A nanobody against a Chloroflexota nucleotidyltransferase domain

A phenylalanine on a helix, ringed by binder side chains, marks this site on a nucleotidyltransferase domain-containing protein from Chloroflexota. The binder is a nanobody, with recognition loops CDR1, CDR2 and CDR3. All structures and outcomes here are computed predictions, and none comes from an experiment.

Target sequence: MTISEETLQSIVQRIVKEFKPQKIILFGSYARGEAKSSSDLDLVIIKDSNLPRTQRYAQVRRLFWGMGIPMDILVYTPQEFERYQSVPGSFTYTVTREGRVLYG

Starting nanobody: EVQLVESGGGLVQAGGSLRLSCVASGITSALLAAAWYRQPPGNERDWVATIVLSRTTYADSVKGRFTVSRDNAKNTLYLQMNSLEPEDTATYYCWDDQYEIWGQGTLVTVSS

A model of the two together, with the target as the first chain:
């Protein structure tokens, strides 16, 4: 089952309320309008943080624990996102060109 | 404690194919943002392909010949290399953006 736009907006609002990010970017097949029942919801979140990058996604993932929504989440600080944003082949370059901003 | 280990390199004739693997150990959620690089003999490390969540991108020199994929259950990143050319000869490295670590590399030699 694919995630409805209503559910997507609910997810966004919950992240905004509980995590208070600067920006939320939808990525992958959902961003392209090509999602299928097997598709993960791909989110890239921009948020100031003092945590190591590997620990940040858990704070967001935990908000949706047990909901059965297949989600992949990456969290960058604004400085990390901007550092290679203009470099072709970098992760944040790809996200910038192909992502859909949902908040911020 | 977290390691990336590449395998699958070897000697192959031009026109041939190889599949490289990069296995992440030490945790279960690696390789969500990862890339393949290669270092030709005597040269600097060049970008080959990137996977970010579900999106793949490729250097112009490998488009249409190489495919990156990920198996989350096995914590493994793959690079399928088809129509290999002698210019593809290099040590291939995987890299994880979240941990900011490199693997040890696997040597690919393409003979004419």
């Amino acid at each position: 089952m694919t995630i409805s736009e209503e559910t997507l907006q609910s997810i966004v609002q919950r992240i905004v309320k509980e995590f208070k990010p600067q920006k939320i970017i939808l990525f992958g097949s959902y961003a392209r309008g090509e999602a299928k029942s097997s598709s993960d919801l791909d989110l890239v979140i921009i948020k100031d943080s003092n945590l190591p990058r590997t620990q940040r996604y858990a704070q967001v993932r935990r908000l949706f624990w047990g909901m059965g929504i297949p989600m992949d989440i990456l969290v960058y600080t604004p400085q990390e996102f901007e550092r290679y944003q203009s470099v072709p082949g970098s992760f944040t370059y790809t996200v910038t060109r192909e992502g859909r901003v949902l908040y911020g | 404690e977290v390691q990336l280990v590449e395998s699958g390199g070897g000697l192959v004739q031009a026109g041939g194919s190889l599949r490289l693997s990069c296995v992440a150990s030490g945790i279960t959620s690696a390789l969500l943002a990862a890339a393949w690089y290669r270092q030709p003999p005597g040269n600097e490390r060049d970008w080959v392909a990137t996977i970010v969540l579900s999106r793949t991108t490729y250097a112009d020199s490998v488009k249409g010949r190489f495919t990156v994929s990920r198996d989350n259950a096995k914590n493994t990143l793959y690079l399928q290399m088809n129509s290999l050319e002698p210019e593809d000869t290099a040590t291939y490295y995987c890299w994880d953006d979240q941990y900011e670590i490199w693997g040890q590399g696997t040597l690919v030699t393409v003979s004419s």

Numbering is sequential along each chain and follows no antibody scheme. The phenylalanine, target F91, meets binder A33, A35, T50, V52, W95 and D97. CDR2 also reaches target F27, L74 and the acidic D42 and D72, while CDR3 gathers around target R53. Each trial is compared with the baseline, the best design so far, and every mutation is in the binder.

What does Y99→F do in CDR3, where the tyrosine rests against target T54? It is predicted to impair binding. Phenylalanine keeps that contact, but a hydrogen bond from binder S29 to target Y57 disappears. Since only a hydroxyl is removed, the position may prefer a polar tip.

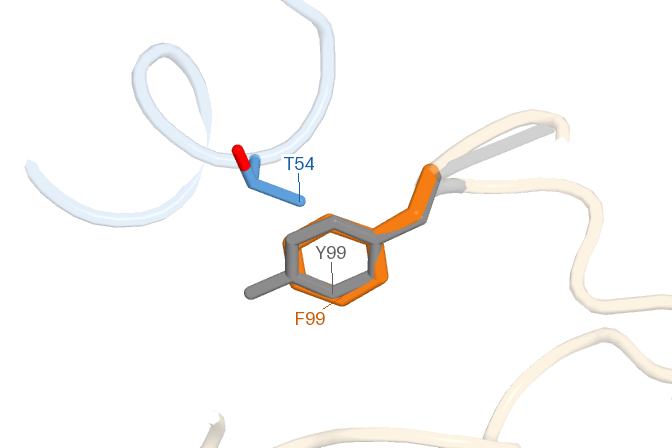
Y99→F beside target T54, with the old side chain gray, the new one orange and target residues blue. Here and below, any dashes link polar atoms that lie close in one sampled model; the text counts only contacts that most of the models share.

How does R55→T fare in CDR2, where arginine lies on target F27 and forms a salt bridge with target E98? The predicted effect is positive, and T55 enters the baseline. Threonine keeps the F27 contact and hydrogen bonds to target R32, although the salt bridge and the bond from binder S29 to target Y57 are lost. A small neutral residue may suit the neighborhood of R32 better than another positive charge.

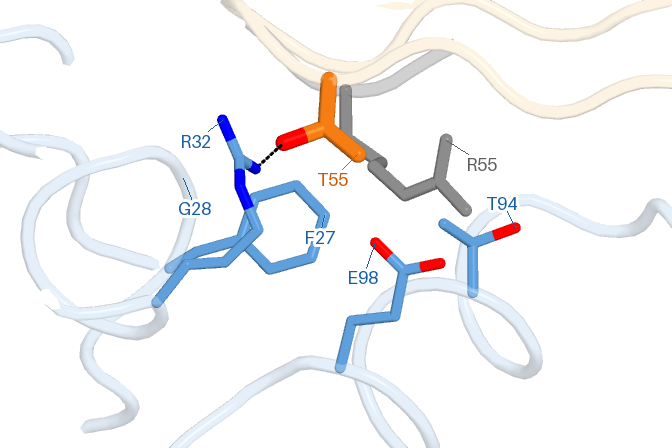
R55→T with target F27, R32 and E98.

What follows from Q98→E, at a CDR3 glutamine that touches target R53 and L74 and hydrogen bonds to target Y76? The variant is expected to be a much weaker binder. It has no reliable placement on the target. Despite the nearby arginine, a charge may be costly against hydrophobic L74, and glutamate also lacks the amide's hydrogen bond donor.

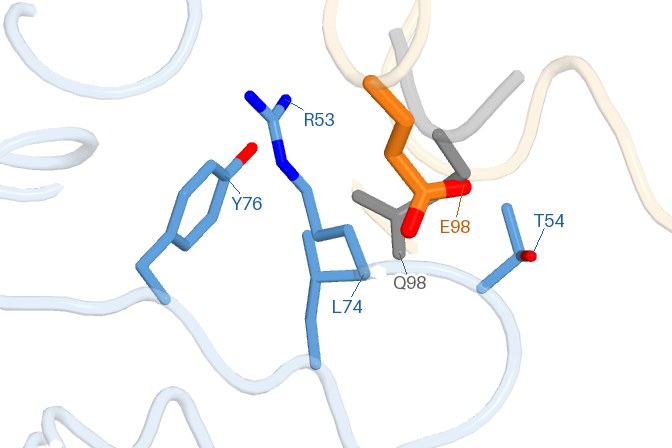
Q98→E with target R53, L74 and Y76.

What about L53→E + T55→S in CDR2? The leucine lies against target D42, D72 and L74, while the threonine touches target F27 and bonds to R32. Together they are predicted to impair binding severely, and no dependable pose emerges. Repulsion between glutamate and the target aspartates is a plausible cause, though the serine's share cannot be separated.

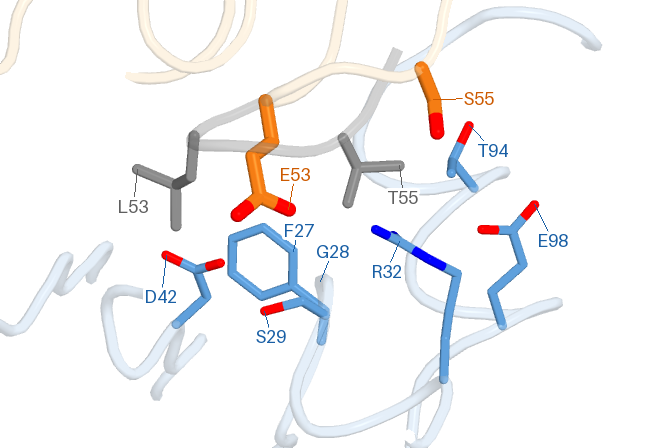
L53→E + T55→S with target F27, R32 and D42.

How does T50→F play out, where a CDR2 threonine bonds to the backbone of target G89 and touches F91? The predicted effect is negative. The ring reaches target G89, S90, F91 and T94 but cannot make the hydrogen bond. Broader contact apparently fails to replace a small, well-placed hydroxyl.

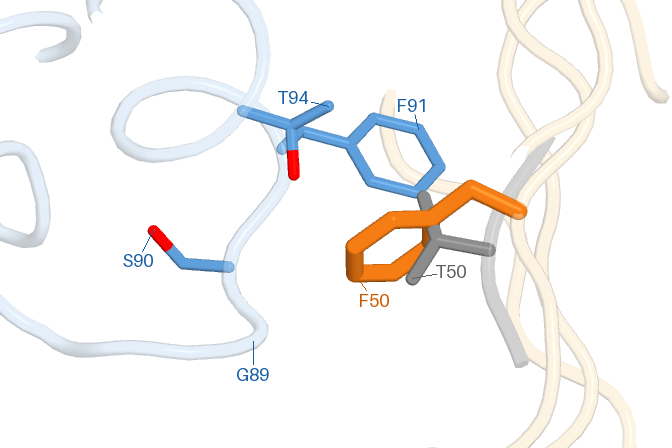
T50→F with target G89, S90, F91 and T94.

What happens with D97→L in CDR3? The aspartate holds target R53 through a salt bridge and a backbone hydrogen bond, bonds to target Y76, and lies against Y76 and F91. A much weaker binder is expected, with no clear position on the target. Leucine is similarly branched but offers neither charge nor side-chain hydrogen bonding, which probably explains the loss.

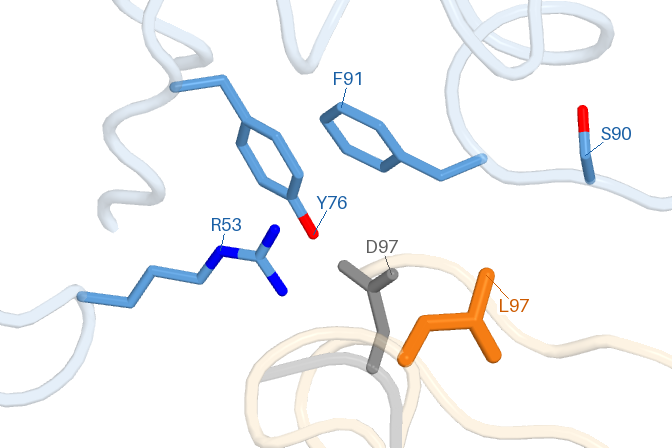
D97→L with target R53, Y76 and F91.

What comes of S54→T + D97→M, changing both that aspartate and the CDR2 serine bonded to target D42? The predicted effect is strongly negative. Threonine still bonds to D42. Methionine keeps the backbone bond to target R53 and touches S90 and F91, but loses the salt bridge and the Y76 bond. The pose shifts: binder Q98 and E100 gain polar contacts, while binder A35 and T50 leave F91 and T55 releases target R32. Losing the carboxylate may unsettle the wider interface, though neither mutation is tested alone.

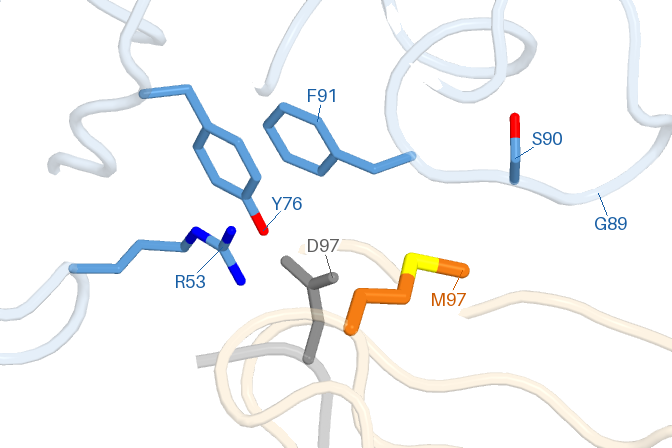
D97→M with target R53, Y76, S90 and F91.

And S54→D + D97→L, at the same partners of target D42 and of target R53 and Y76? This pair is predicted to impair binding greatly, leaving no trustworthy pose. D97→L does that alone, so the effect of binder D54 is unknown, although an acid facing D42 could well be repelled.

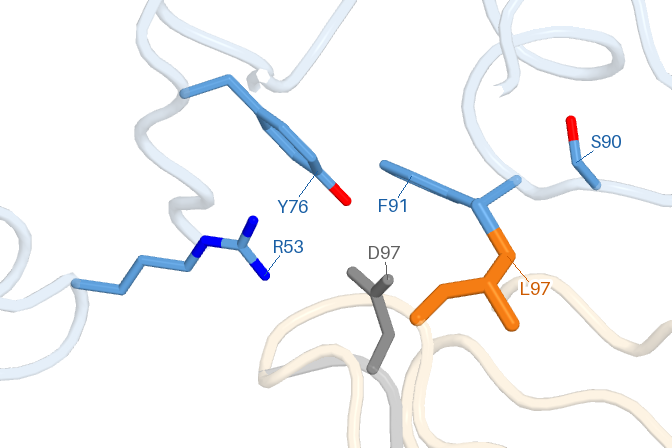
D97→L beside target R53, Y76, S90 and F91.

What does T57→V + Y99→N bring, where the CDR2 threonine grazes target T94 and the tyrosine rests on target T54? Predicted binding is about unchanged, and the baseline stays. Valine settles against T94, while asparagine hardly reaches T54. A gain and a loss may cancel, or both may matter little.

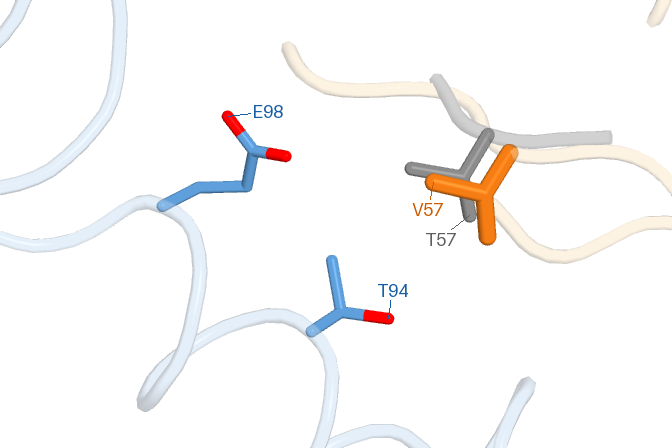
T57→V with target T94 and E98.

How about V52→I + T57→V in CDR2? Binder V52 sits among target F27, F91 and T94, and binder T57 only brushes T94. This design is expected to be a stronger binder, so both mutations join T55 in the baseline. Isoleucine meets the same partners with an extra carbon, and V57 makes firmer contact with T94. Fuller hydrophobic packing is the likely reason, with the credit going to the pair.

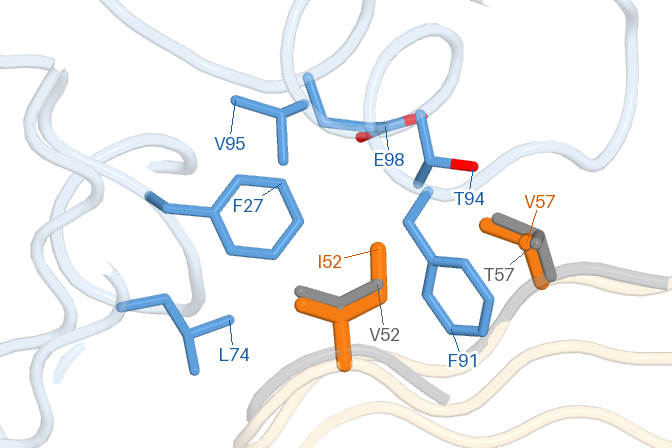
V52→I + T57→V with target F27, F91 and T94.

What does Q98→E do on this baseline, where the glutamine lies against target R53 and L74? The predicted effect is again strongly negative. Glutamate only skims its neighbors, and binder A35, T50 and W95 all lose target F91, although binder E100 gains a salt bridge to target R83. A poorly accommodated charge seems to disturb packing well beyond its own position.

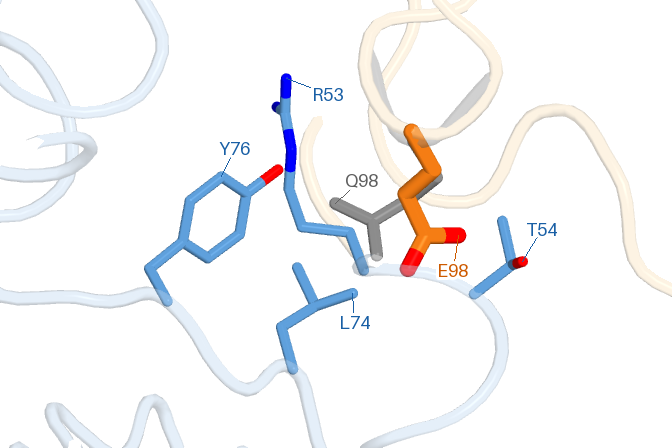
Q98→E with target R53, T54, L74 and Y76.

Where does I52→V + T56→I lead? Binder I52 touches target F27, F91 and T94, while T56, also in CDR2, has no lasting target contact. Binding is predicted to stay about level, and neither mutation is kept. Valine retains the same partners, and I56 finds none. This hints that V57 matters in the earlier gain, but I56 could be masking a cost of the smaller valine.

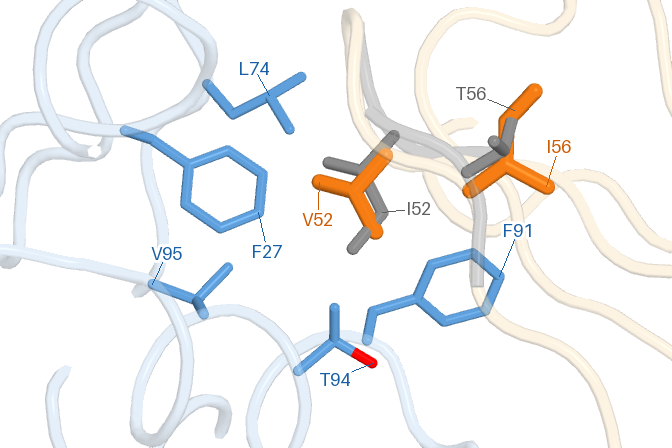
I52→V + T56→I with target F27, F91 and T94.

What results from L53→D, at the leucine lying across target D42, D72 and L74? The variant is expected to be a far weaker binder and cannot be placed with confidence. Aspartate probably sacrifices hydrophobic contact with L74 while pushing negative charge toward the target's acids, a reading that also fits the earlier glutamate here.

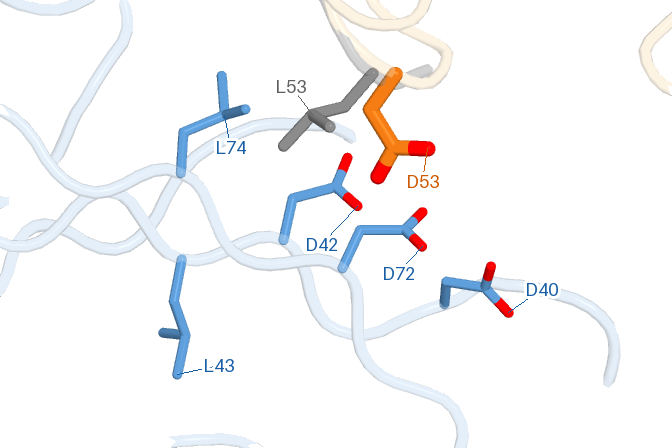
L53→D, laid onto the earlier design's pose, with target D42, D72 and L74.

How does S54→A + Q98→L turn out, given the serine's bond to target D42 and the glutamine's contacts with target R53 and L74? It is predicted to impair binding sharply. Alanine cannot make the D42 bond, and binder T55 loses its bond to target R32, while leucine keeps the glutamine's partners. The missing hydrogen bonds offer an explanation, but losing the amide may contribute too.

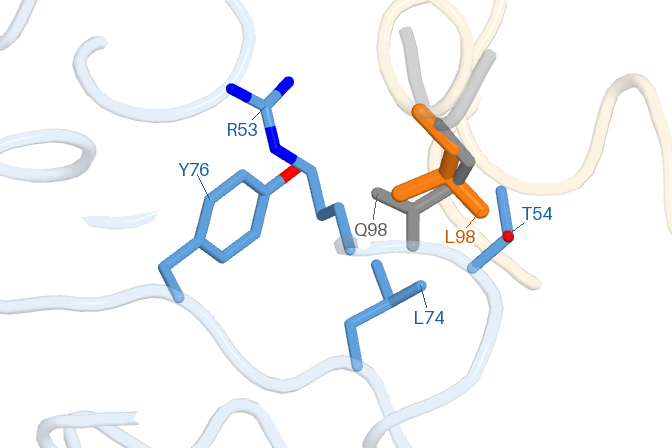
Q98→L with target R53, L74 and Y76.

What is the effect of T50→D + D97→Y? Both original residues touch target F91, with the threonine bonded to target G89 and the aspartate to target R53 and Y76. A much weaker binder is expected. The nanobody adopts a different pose, in which its D50 pairs with target R53 and its Y97 lies on target T54 and Y57. Supplying an acid elsewhere apparently does not preserve the original arrangement.

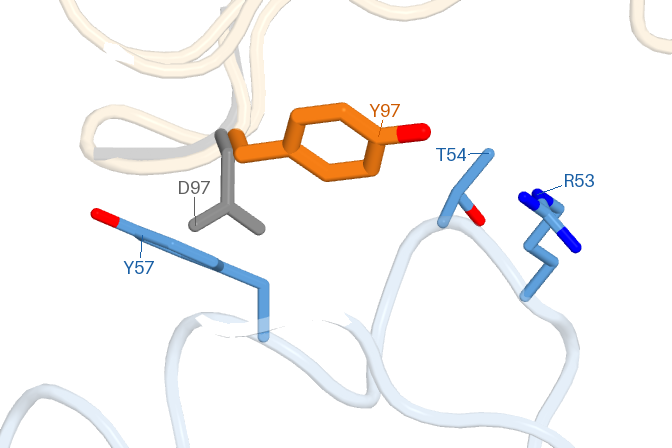
D97→Y with target R53, T54 and Y57, the old binder laid onto the new pose.

What about D97→G, which removes the side chain contacting target R53, Y76 and F91? The predicted effect is negative. Glycine retains only the backbone bond to R53. Binder A35, T50 and W95 lose F91, while binder L32, W47 and T55 find contacts with target L74, P88 and G28, respectively. The penalty is milder than with leucine, perhaps because glycine loses the carboxylate without forcing a hydrophobic group into its place.

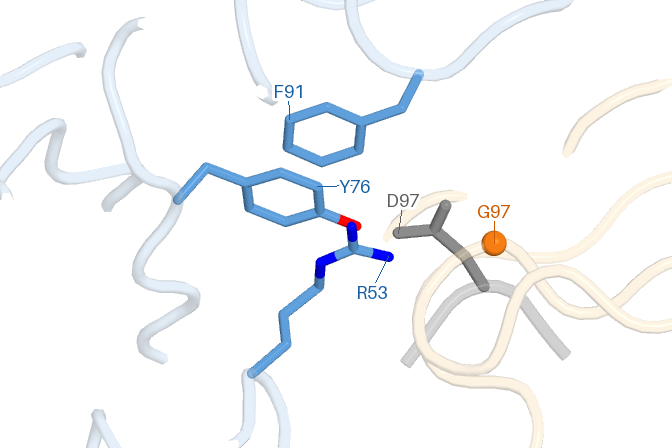
D97→G with target R53, Y76 and F91.

How does Y99→P fare at the tyrosine resting on target T54? It is predicted to impair binding heavily. Proline makes no stable target contact, and binder A35, T50 and W95 come away from target F91, despite new contacts from binder Q98 to target Y76 and binder E100 to target R83. Proline restricts the backbone and lacks an amide hydrogen, so it may distort CDR3.

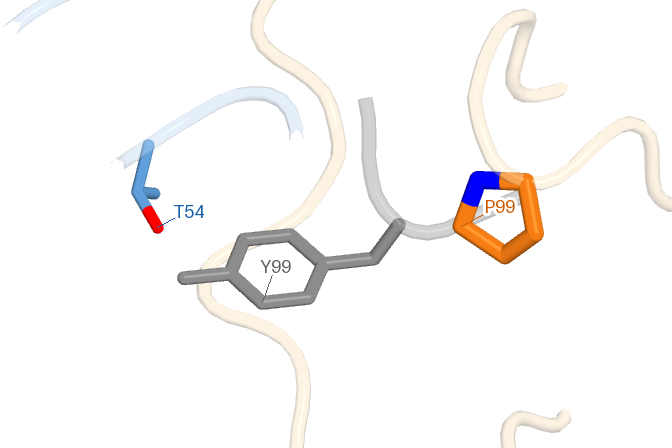
Y99→P beside target T54.

And Y99→Q, at that same contact with target T54? The predicted effect is about neutral, so tyrosine stays. Glutamine keeps the contact, and binder I52 now also reaches target L74. Taken with the phenylalanine, asparagine and proline variants, this suggests that polarity and an undistorted backbone matter more here than an aromatic ring.

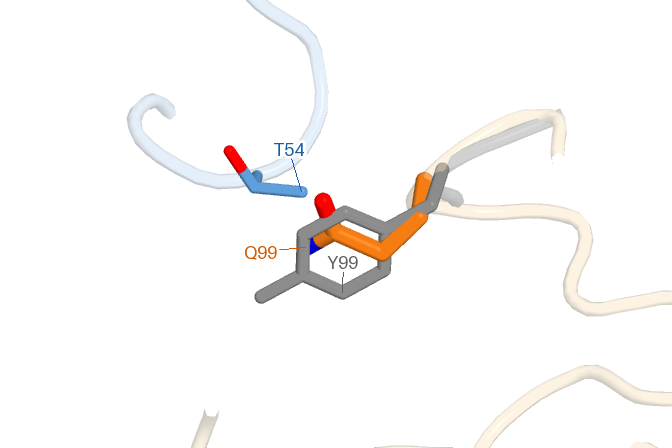
Y99→Q beside target T54.

What does A34→I do in CDR1, where alanine only grazes target F91? It is predicted to improve binding and joins the baseline. Isoleucine also scarcely touches F91, so direct contact does not explain the gain. Elsewhere, binder L32 and I52 gain contact with target L74, and binder L53 with target F27. The larger side chain may fill space within the nanobody and help position its loops.

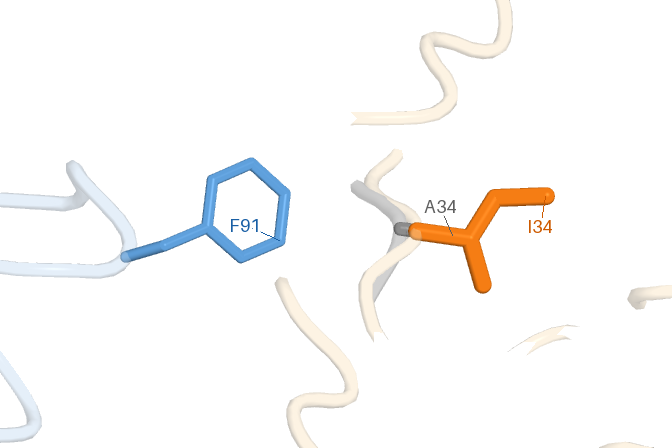
A34→I beside target F91.

The best design overall carries A34→I + V52→I + R55→T + T57→V. It is expected to be a much stronger binder than the starting nanobody, and its interface is modelled with confidence.

Final nanobody: EVQLVESGGGLVQAGGSLRLSCVASGITSALLAIAWYRQPPGNERDWVATIILSTTVYADSVKGRFTVSRDNAKNTLYLQMNSLEPEDTATYYCWDDQYEIWGQGTLVTVSS

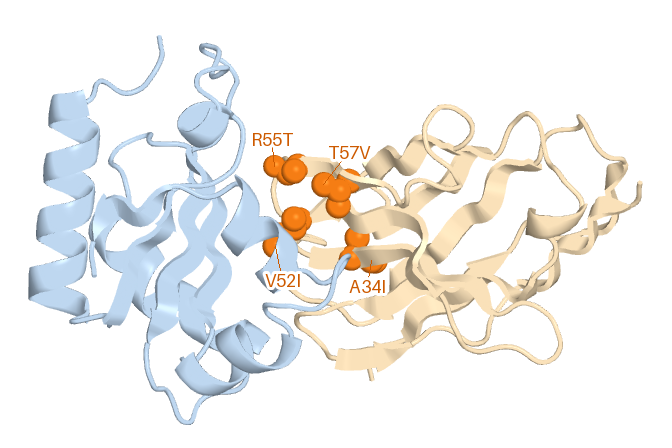
The final complex, with the target pale blue, the binder pale orange and side chains that differ from the start as orange spheres.

The predictions favor a binder that covers target F91, F27 and L74 with closely fitted side chains. Binder A33, A35, T50 and W95 surround F91, and several variants with weaker predicted binding lose part of that enclosure. Branched hydrophobic residues are favored as a pair at binder positions 52 and 57, along with leucine at 53 and isoleucine at 34, which probably acts indirectly.

Around that patch, the predictions favor specific polar partners: binder D97 for target R53 and Y76, binder T50 for the backbone of target G89, binder T55 for target R32 and, less certainly, binder S54 for target D42. Binder position 98 does best with neutral glutamine, while 99 accepts tyrosine or glutamine. The changes to avoid in the binder are acids at 53 or 98, a bulky ring at 50, phenylalanine or proline at 99, and loss of the aspartate at 97.